A phenylalanine on the target's first helix sits at the heart of this site, between a strip of small hydrophobic side chains and a polar loop. The target is a DUF7673 domain-containing protein, and the design is a 64-residue minibinder that meets it with helices 1 and 3.

Target sequence: MDDTSDVGRVIDAFFLYTQRATPATEKGAQALDRLLRLAEHHDSGQVARVAGFIASVHDGATFRWDPFELRMLDVEISDDMLACLDALRWGRHDLHRLVPDGERRVLQVLRAWGLVPTAARPDAGGPR

Starting binder: GQRWMLRQMRRVLKKLAKTDPEAAIKLEEVEAALAKSAGELDPDKANELITSTFGFLVKWFASQ

Here is the predicted structure of the unmutated complex.
């Protein structure tokens, strides 16, 4: 009896988890694709912040991101960043797997914006 | 996210493992996944484990 109730609650928890995680993952994938396209095709101060964000959600141990940057971005960009973070927190997939050719595109963006690990670049003053 | 879901599953699997050998096998898998750091745990493999463990729990529940 008690075990059956406990299992039932975990089954219910799984459905709630799925109801939250599935749309967040889909929206985050679309958001990441939009942010990647910005970083691939534009060269502005705001897009430099987008590139830095992409680096941080790809490799947070190497690339730190300042959440106060959300105050400095167009609403559409900051909404996309929040959608990426929502997908990230559910953790169903590595973010780069959510978009076509995602790993190559992320690494290309890192290279184009001069975002390399500190050991490879002694001056870690940020994007080029 | 996944770790939260795995922790919910671990809690109930600990109870079931006392009398159900399949639950004991799932518990070992869940505990191994939870022992890994964030960088060591492949999210796709963790999702597969969550899905298969859910299937076991539903089967167990339906048999009661």
């Amino acid at each position: 009896m008690d075990d059956t109730s406990d299992v039932g609650r975990v089954i219910d928890a799984f459905f709630l988890y799925t109801q939250r995680a599935t749309p967040a993952t889909e929206k985050g994938a679309q958001a990441l694709d939009r942010l990647l396209r910005l970083a691939e095709h534009h060269d502005s101060g705001q897009v430099a912040r987008v590139a830095g964000f992409i680096a941080s959600v790809h490799d947070g141990a190497t690339f730190r991101w300042d959440p106060f940057e959300l105050r400095m971005l167009d609403v559409e960009i900051s909404d996309d960043m929040l959608a990426c973070l929502d997908a990230l927190r559910w953790g169903r997939h590595d973010l780069h797997r959510l978009v076509p050719d995602g790993e190559r595109r992320v690494l290309q963006v890192l290279r184009a914006w001069g975002l390399v690990p500190t050991a490879a670049r002694p001056d870690a003053g940020g994007p080029r | 996210g996944q770790r939260w879901m795995l922790r919910q599953m671990r809690r109930v699997l600990k109870k079931l493992a006392k009398t159900d050998p399949e639950a004991a096998i799932k518990l070992e898998e869940v505990e191994a996944a939870l022992a890994k750091s964030a960088g060591e745990l492949d999210p796709d493999k963790a999702n597969e484990l969550i899905t298969s463990t859910f299937g076991f729990l539903v089967k167990w529940f339906a048999s009661q």

All structures and effects on binding are computed rather than measured. Each step mutates the incumbent, the best binder so far.

## Step 1: Phe54Met and Trp60Phe

On binder helix 3, Phe54 rests against target Ile11, Phe14 and Phe15, while Trp60 covers target Asp3, Thr4 and Val7. Would you expect Phe54Met with Trp60Phe to loosen the binder's hold?

Yes, the predicted hold loosens, and the pair is dropped. Met54 trades target Phe15 for Val10, Phe60 makes no lasting contact, and binder Leu16 and Leu57 leave target Val7. Thinner packing around that valine may be the cost.

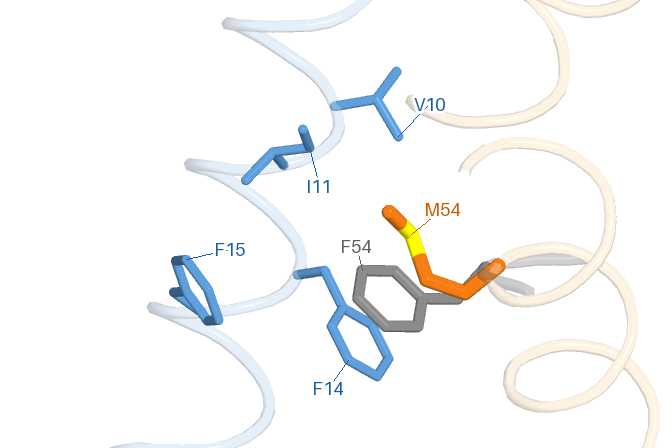
Phe54Met, with the old side chain in gray, the new in orange, and target Val10, Ile11, Phe14 and Phe15 in blue. These views use one predicted model apiece and draw its polar contacts as dashes; some don't hold up in repeat predictions, and the text doesn't count them.

## Step 2: Phe61Tyr

Near the end of helix 3, binder Phe61 touches target Thr4, Val7, Gly8 and Ile11. Is Phe61Tyr a gain, a loss or a wash?

A predicted wash, so Phe61 stays. Tyrosine meets the same residues, and its hydroxyl appears to add nothing.

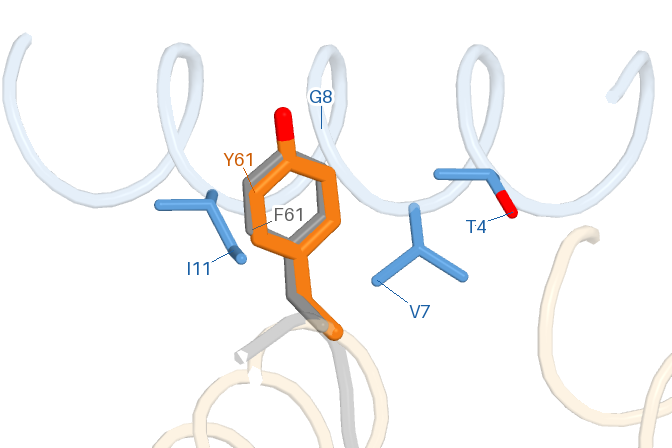
Phe61Tyr beside target Thr4, Val7, Gly8 and Ile11.

## Step 3: Phe54Asn

Phe54Asn puts a small polar amide where the binder's ring meets target Ile11, Phe14 and Phe15. Is this variant predicted to bind more tightly than the incumbent?

No, about as tightly, and it is set aside. Asn54 keeps only target Phe14, but binder Leu57 picks up target Ile11, which may compensate.

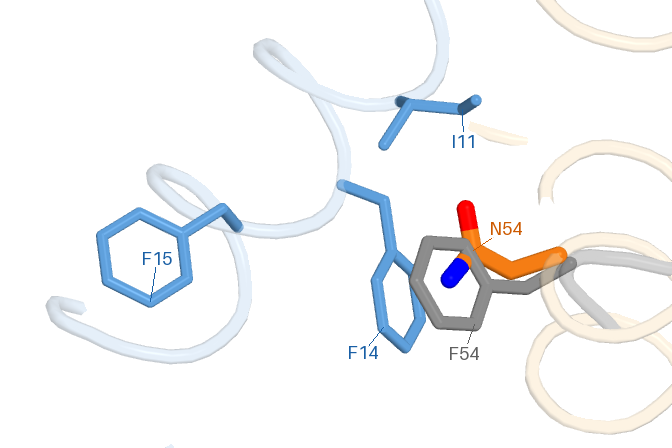
Phe54Asn with target Ile11, Phe14 and Phe15.

## Step 4: Leu16Trp

On helix 1, binder Leu16 lies against target Asp3 and Val7. Would you expect Leu16Trp to weaken the grip?

Yes, the modelled grip weakens, so leucine stays. Trp16 retains only target Val7, which binder Val12 and Leu57 both lose. The bulky indole probably disturbs its neighbours' fit.

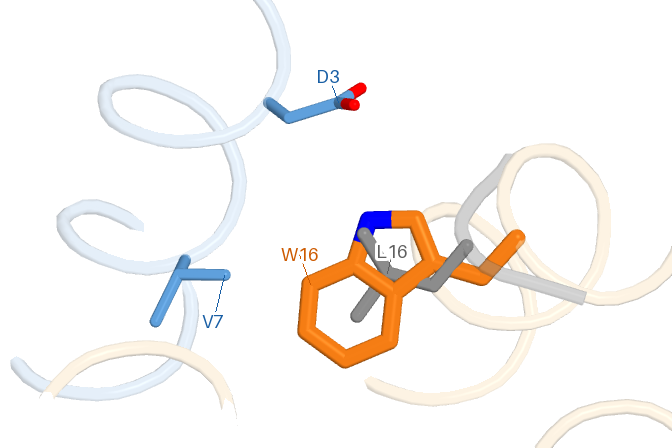
Leu16Trp near target Asp3 and Val7.

## Step 5: Met5Phe and Phe54Trp

Binder Met5, on helix 1, nestles among target Ala13, Phe14 and Tyr17, while binder Phe54 meets target Ile11, Phe14 and Phe15. Met5Phe with Phe54Trp: gain, loss or wash?

A computed loss, and neither is kept. Phe5 retains methionine's partners, while Trp54 gives up target Phe15 and hydrogen bonds to the backbone of target Ile11. These contacts do not readily explain the decline.

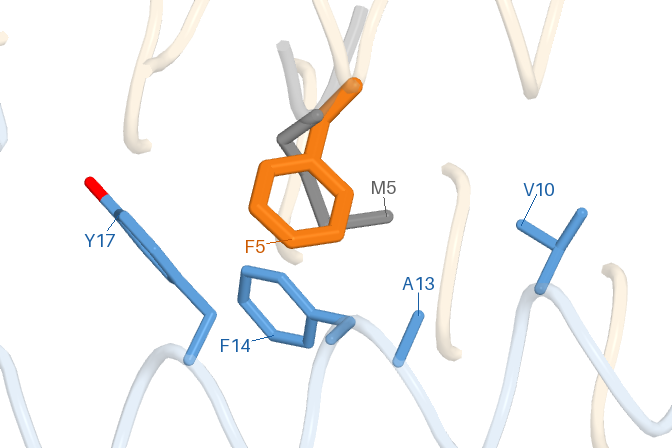
Met5Phe among target Val10, Ala13, Phe14 and Tyr17.

## Step 6: Phe54Met

Phe54Met alone replaces the ring facing target Ile11, Phe14 and Phe15 with a flexible chain. Does predicted binding tighten?

No, it stays about level, and the incumbent stands. Met54 again touches target Val10, Ile11 and Phe14. This tolerance suggests that the loss in step 1 comes from Trp60Phe, alone or in combination.

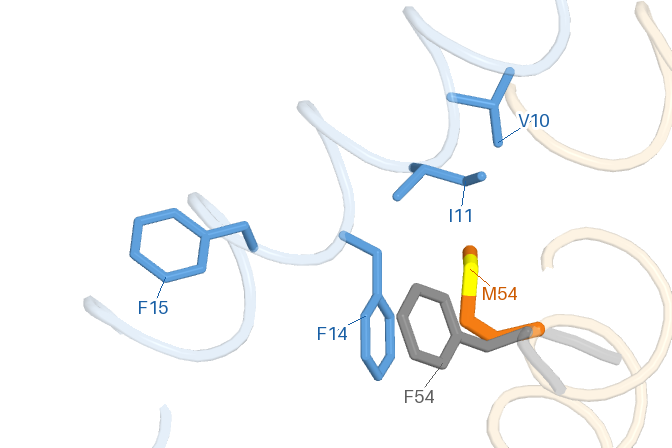
Phe54Met against target Val10, Ile11, Phe14 and Phe15.

## Step 7: Lys15Arg and Pro43Arg

Binder Lys15, on helix 1, forms a salt bridge with target Asp6, and binder Pro43, on helix 3, touches His93 and Asp94 in the target's loop. Should Lys15Arg with Pro43Arg loosen the hold?

No, the predicted hold is much the same, and neither is adopted. Arg15 adds a salt bridge to target Asp3, and Arg43 a hydrogen bond to the backbone of target Gly91. Such polar links may barely repay the cost of shedding water.

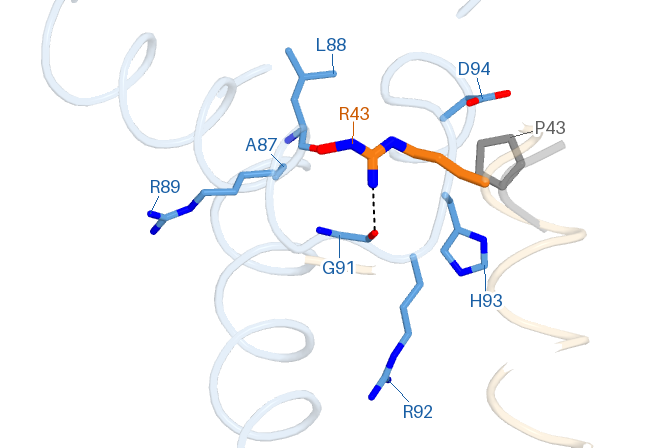
Pro43Arg beside target Leu88, Gly91, Arg92, His93 and Asp94.

## Step 8: Ile50Ser

Midway along helix 3, binder Ile50 leans on target Phe14. Is Ile50Ser a gain, a loss or a wash?

A modelled wash, so Ile50 remains. Serine only grazes the ring, but binder Met9 now reaches it and binder Arg11 pairs with target Asp6, perhaps making up the difference.

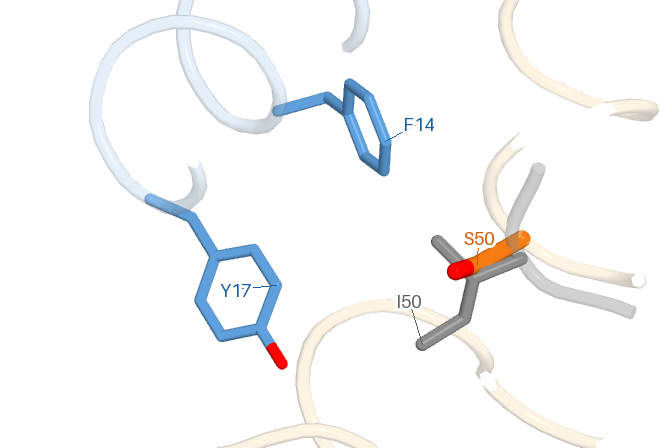
Ile50Ser with target Phe14 and Tyr17.

## Step 9: Arg3Phe and Asp44Glu

Binder Arg3, on helix 1, has no regular partner on the target. Binder Asp44, on helix 3, hydrogen bonds to target His93 and forms a salt bridge with target Arg97. Does Arg3Phe with Asp44Glu bind more tightly than the incumbent?

Yes, it is predicted to, and both mutations carry forward. Phe3 still stays off the target and Glu44 keeps the same links, so the contacts neither explain the gain nor single out either mutation.

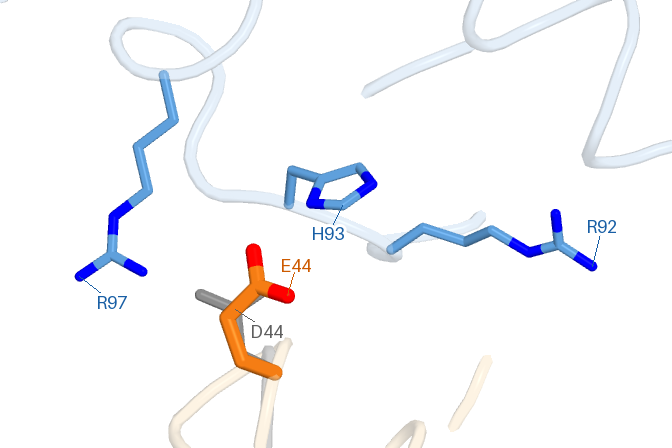
Asp44Glu near target Arg92, His93 and Arg97.

## Step 10: Met5Ala and Glu44Ile

Binder Met5 contacts target Ala13, Phe14 and Tyr17, and binder Glu44 engages target His93 and Arg97. Would you expect Met5Ala with Glu44Ile to loosen the hold?

Yes, the predicted hold loosens greatly, and both are discarded. Ala5 falls short of the target, Ile44 cannot make glutamate's polar bonds, and binder Pro43 leaves the target's loop. Either mutation, or both, could be responsible.

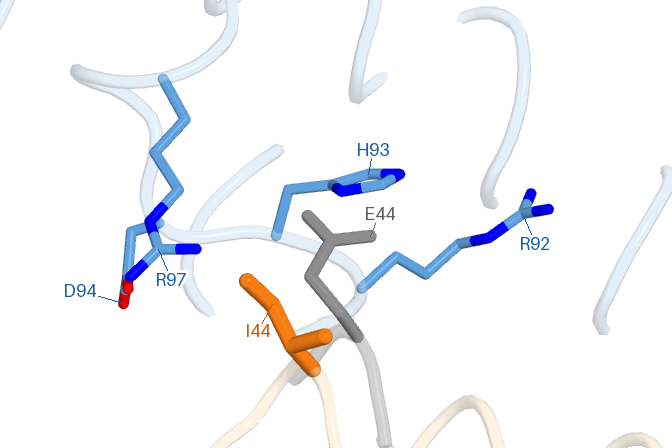
Glu44Ile with target Arg92, His93, Asp94 and Arg97.

## Step 11: Val12Ile and Leu57Phe

Binder Val12, on helix 1, touches target Asp6, Val7 and Val10, and binder Leu57 reaches that same Val7 from helix 3. Val12Ile with Leu57Phe: gain, loss or wash?

A computed wash, leaving the incumbent in place. Ile12 keeps its partners and Phe57 spreads onto target Val10 and Ile11, but binder Gln8 loses target Val10. The packing seems merely redistributed.

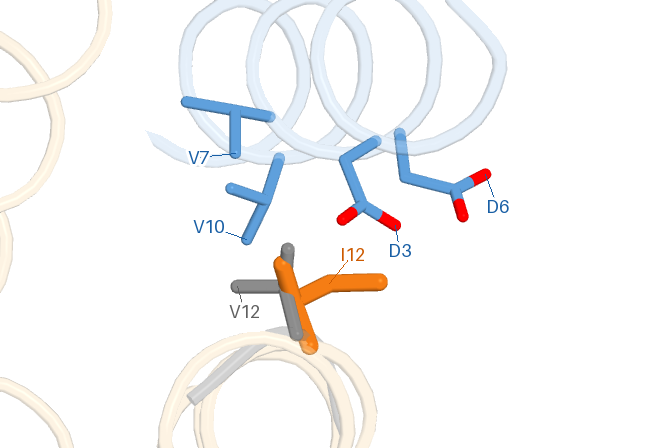
Val12Ile beside target Asp3, Asp6, Val7 and Val10.

## Step 12: Glu44Gln

Glu44Gln removes the charge from the binder side chain linking target His93 and Arg97. Is the variant expected to bind more tightly?

No, about as tightly, and Glu44 stays. Glutamine keeps the hydrogen bond to target His93 without the salt bridge, which suggests that the bridge is dispensable.

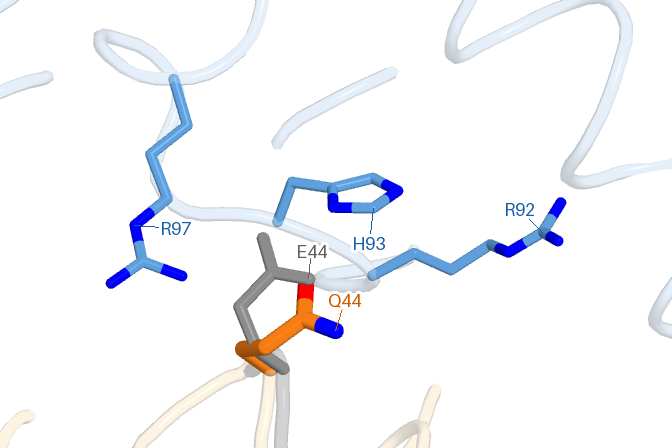
Glu44Gln facing target Arg92, His93 and Arg97.

## Step 13: Met5Asp and Gln8Arg

On binder helix 1, Met5 sits against target Ala13, Phe14 and Tyr17, and Gln8 against target Val10. Would Met5Asp with Gln8Arg weaken the grip?

Yes, the modelled grip weakens, and the pair is dropped. Asp5 gains a salt bridge to target Arg92 but keeps only Phe14 of its old partners, Arg8 adds target Tyr17, and binder Pro43 loses the target's loop. A charge may suit this hydrophobic patch poorly, though neither mutation is tested alone.

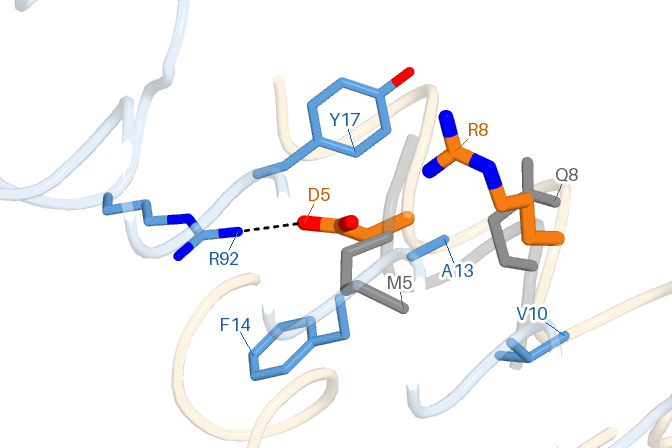
Met5Asp and Gln8Arg with target Val10, Ala13, Phe14, Tyr17 and Arg92.

## Step 14: Met5Phe

Met5Phe by itself replaces the binder methionine lying against target Ala13, Phe14 and Tyr17. Gain, loss or wash?

A predicted loss, so Met5 stays. Phe5 trades target Tyr17 for Val10, which binder Gln8 no longer touches. A flexible chain probably fits here better than a rigid ring, consistent with step 5.

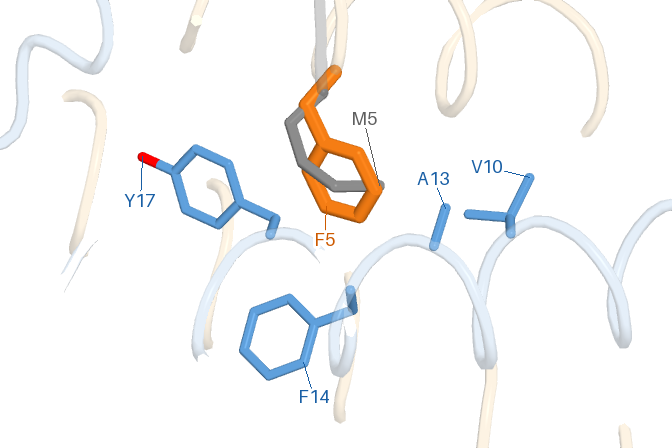
Met5Phe beside target Val10, Ala13, Phe14 and Tyr17.

## Step 15: Pro43Phe

At the start of helix 3, binder Pro43 touches target His93 and Asp94. Does the Pro43Phe variant bind more tightly than the incumbent?

Yes, predicted binding tightens, and it becomes the incumbent. Phe43 keeps those partners and extends to target Leu88, Gly91 and Arg92. Broader coverage of the loop likely outweighs any repulsion as binder Asp42 and Glu44 come near target Asp94.

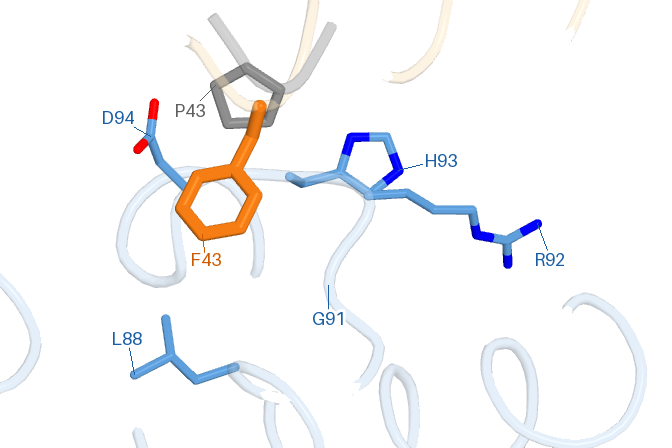
Pro43Phe against target Leu88, Gly91, Arg92, His93 and Asp94.

## Step 16: Phe43Val and Trp60His

Binder Phe43 spans target Leu88 and the loop from Gly91 to Asp94, while binder Trp60 covers target Asp3, Thr4 and Val7. Would you expect Phe43Val with Trp60His to loosen the hold?

Yes, the computed hold loosens sharply, and neither is kept. Val43 reaches only target Arg92 and His93, and His60 finds no stable partner. Lost packing at both ends of the interface is the likely cause, with each mutation's share unknown.

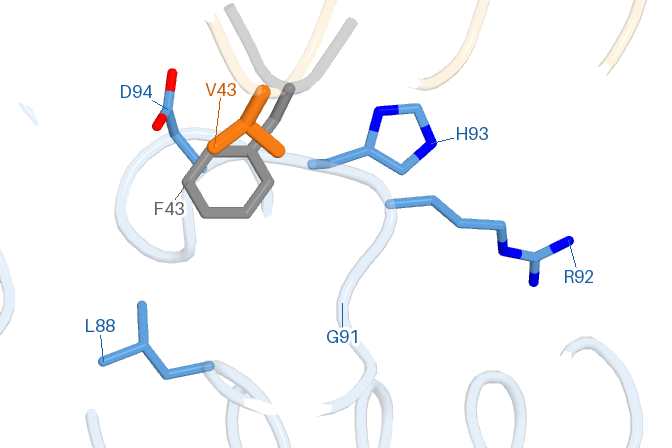
Phe43Val with target Leu88, Gly91, Arg92, His93 and Asp94.

## What does this target want?

The best design carries Arg3Phe, Pro43Phe and Asp44Glu. It is predicted to bind far better than the start, with a confidently modelled interface.

Final binder: GQFWMLRQMRRVLKKLAKTDPEAAIKLEEVEAALAKSAGELDFEKANELITSTFGFLVKWFASQ

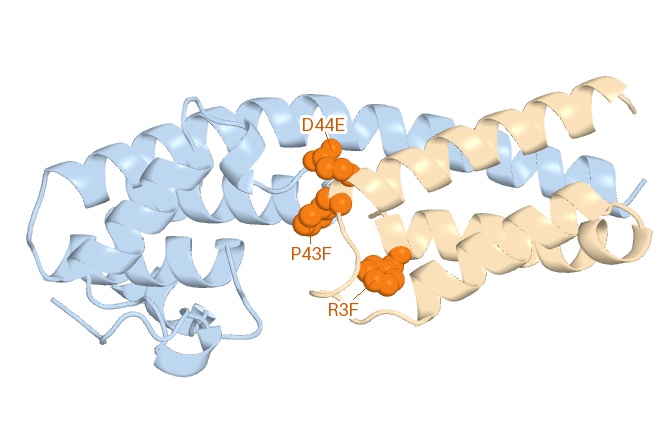
The final complex, with the target pale blue, the binder pale orange, and side chains that differ from the start as orange spheres.

The predictions favor hydrophobic cover along target Val7, Val10, Ile11 and Phe14, joined to a broad contact with the loop around target His93. On the binder, that means flexible methionine at position 5, leucine rather than tryptophan at 16, phenylalanine at 43 and probably tryptophan at 60. Position 44 appears to need a hydrogen bond to target His93 more than a charge, and Phe3 has no demonstrated role of its own.

Binder positions 50 and 54 tolerate smaller polar residues, and 61 accepts tyrosine, while extra polar links or bulk bring no automatic gain. The predictions disfavor phenylalanine at 5. On the less certain evidence of paired mutations, they also disfavor a tiny or acidic residue there, isoleucine at 44, and smaller replacements for Phe43 and Trp60.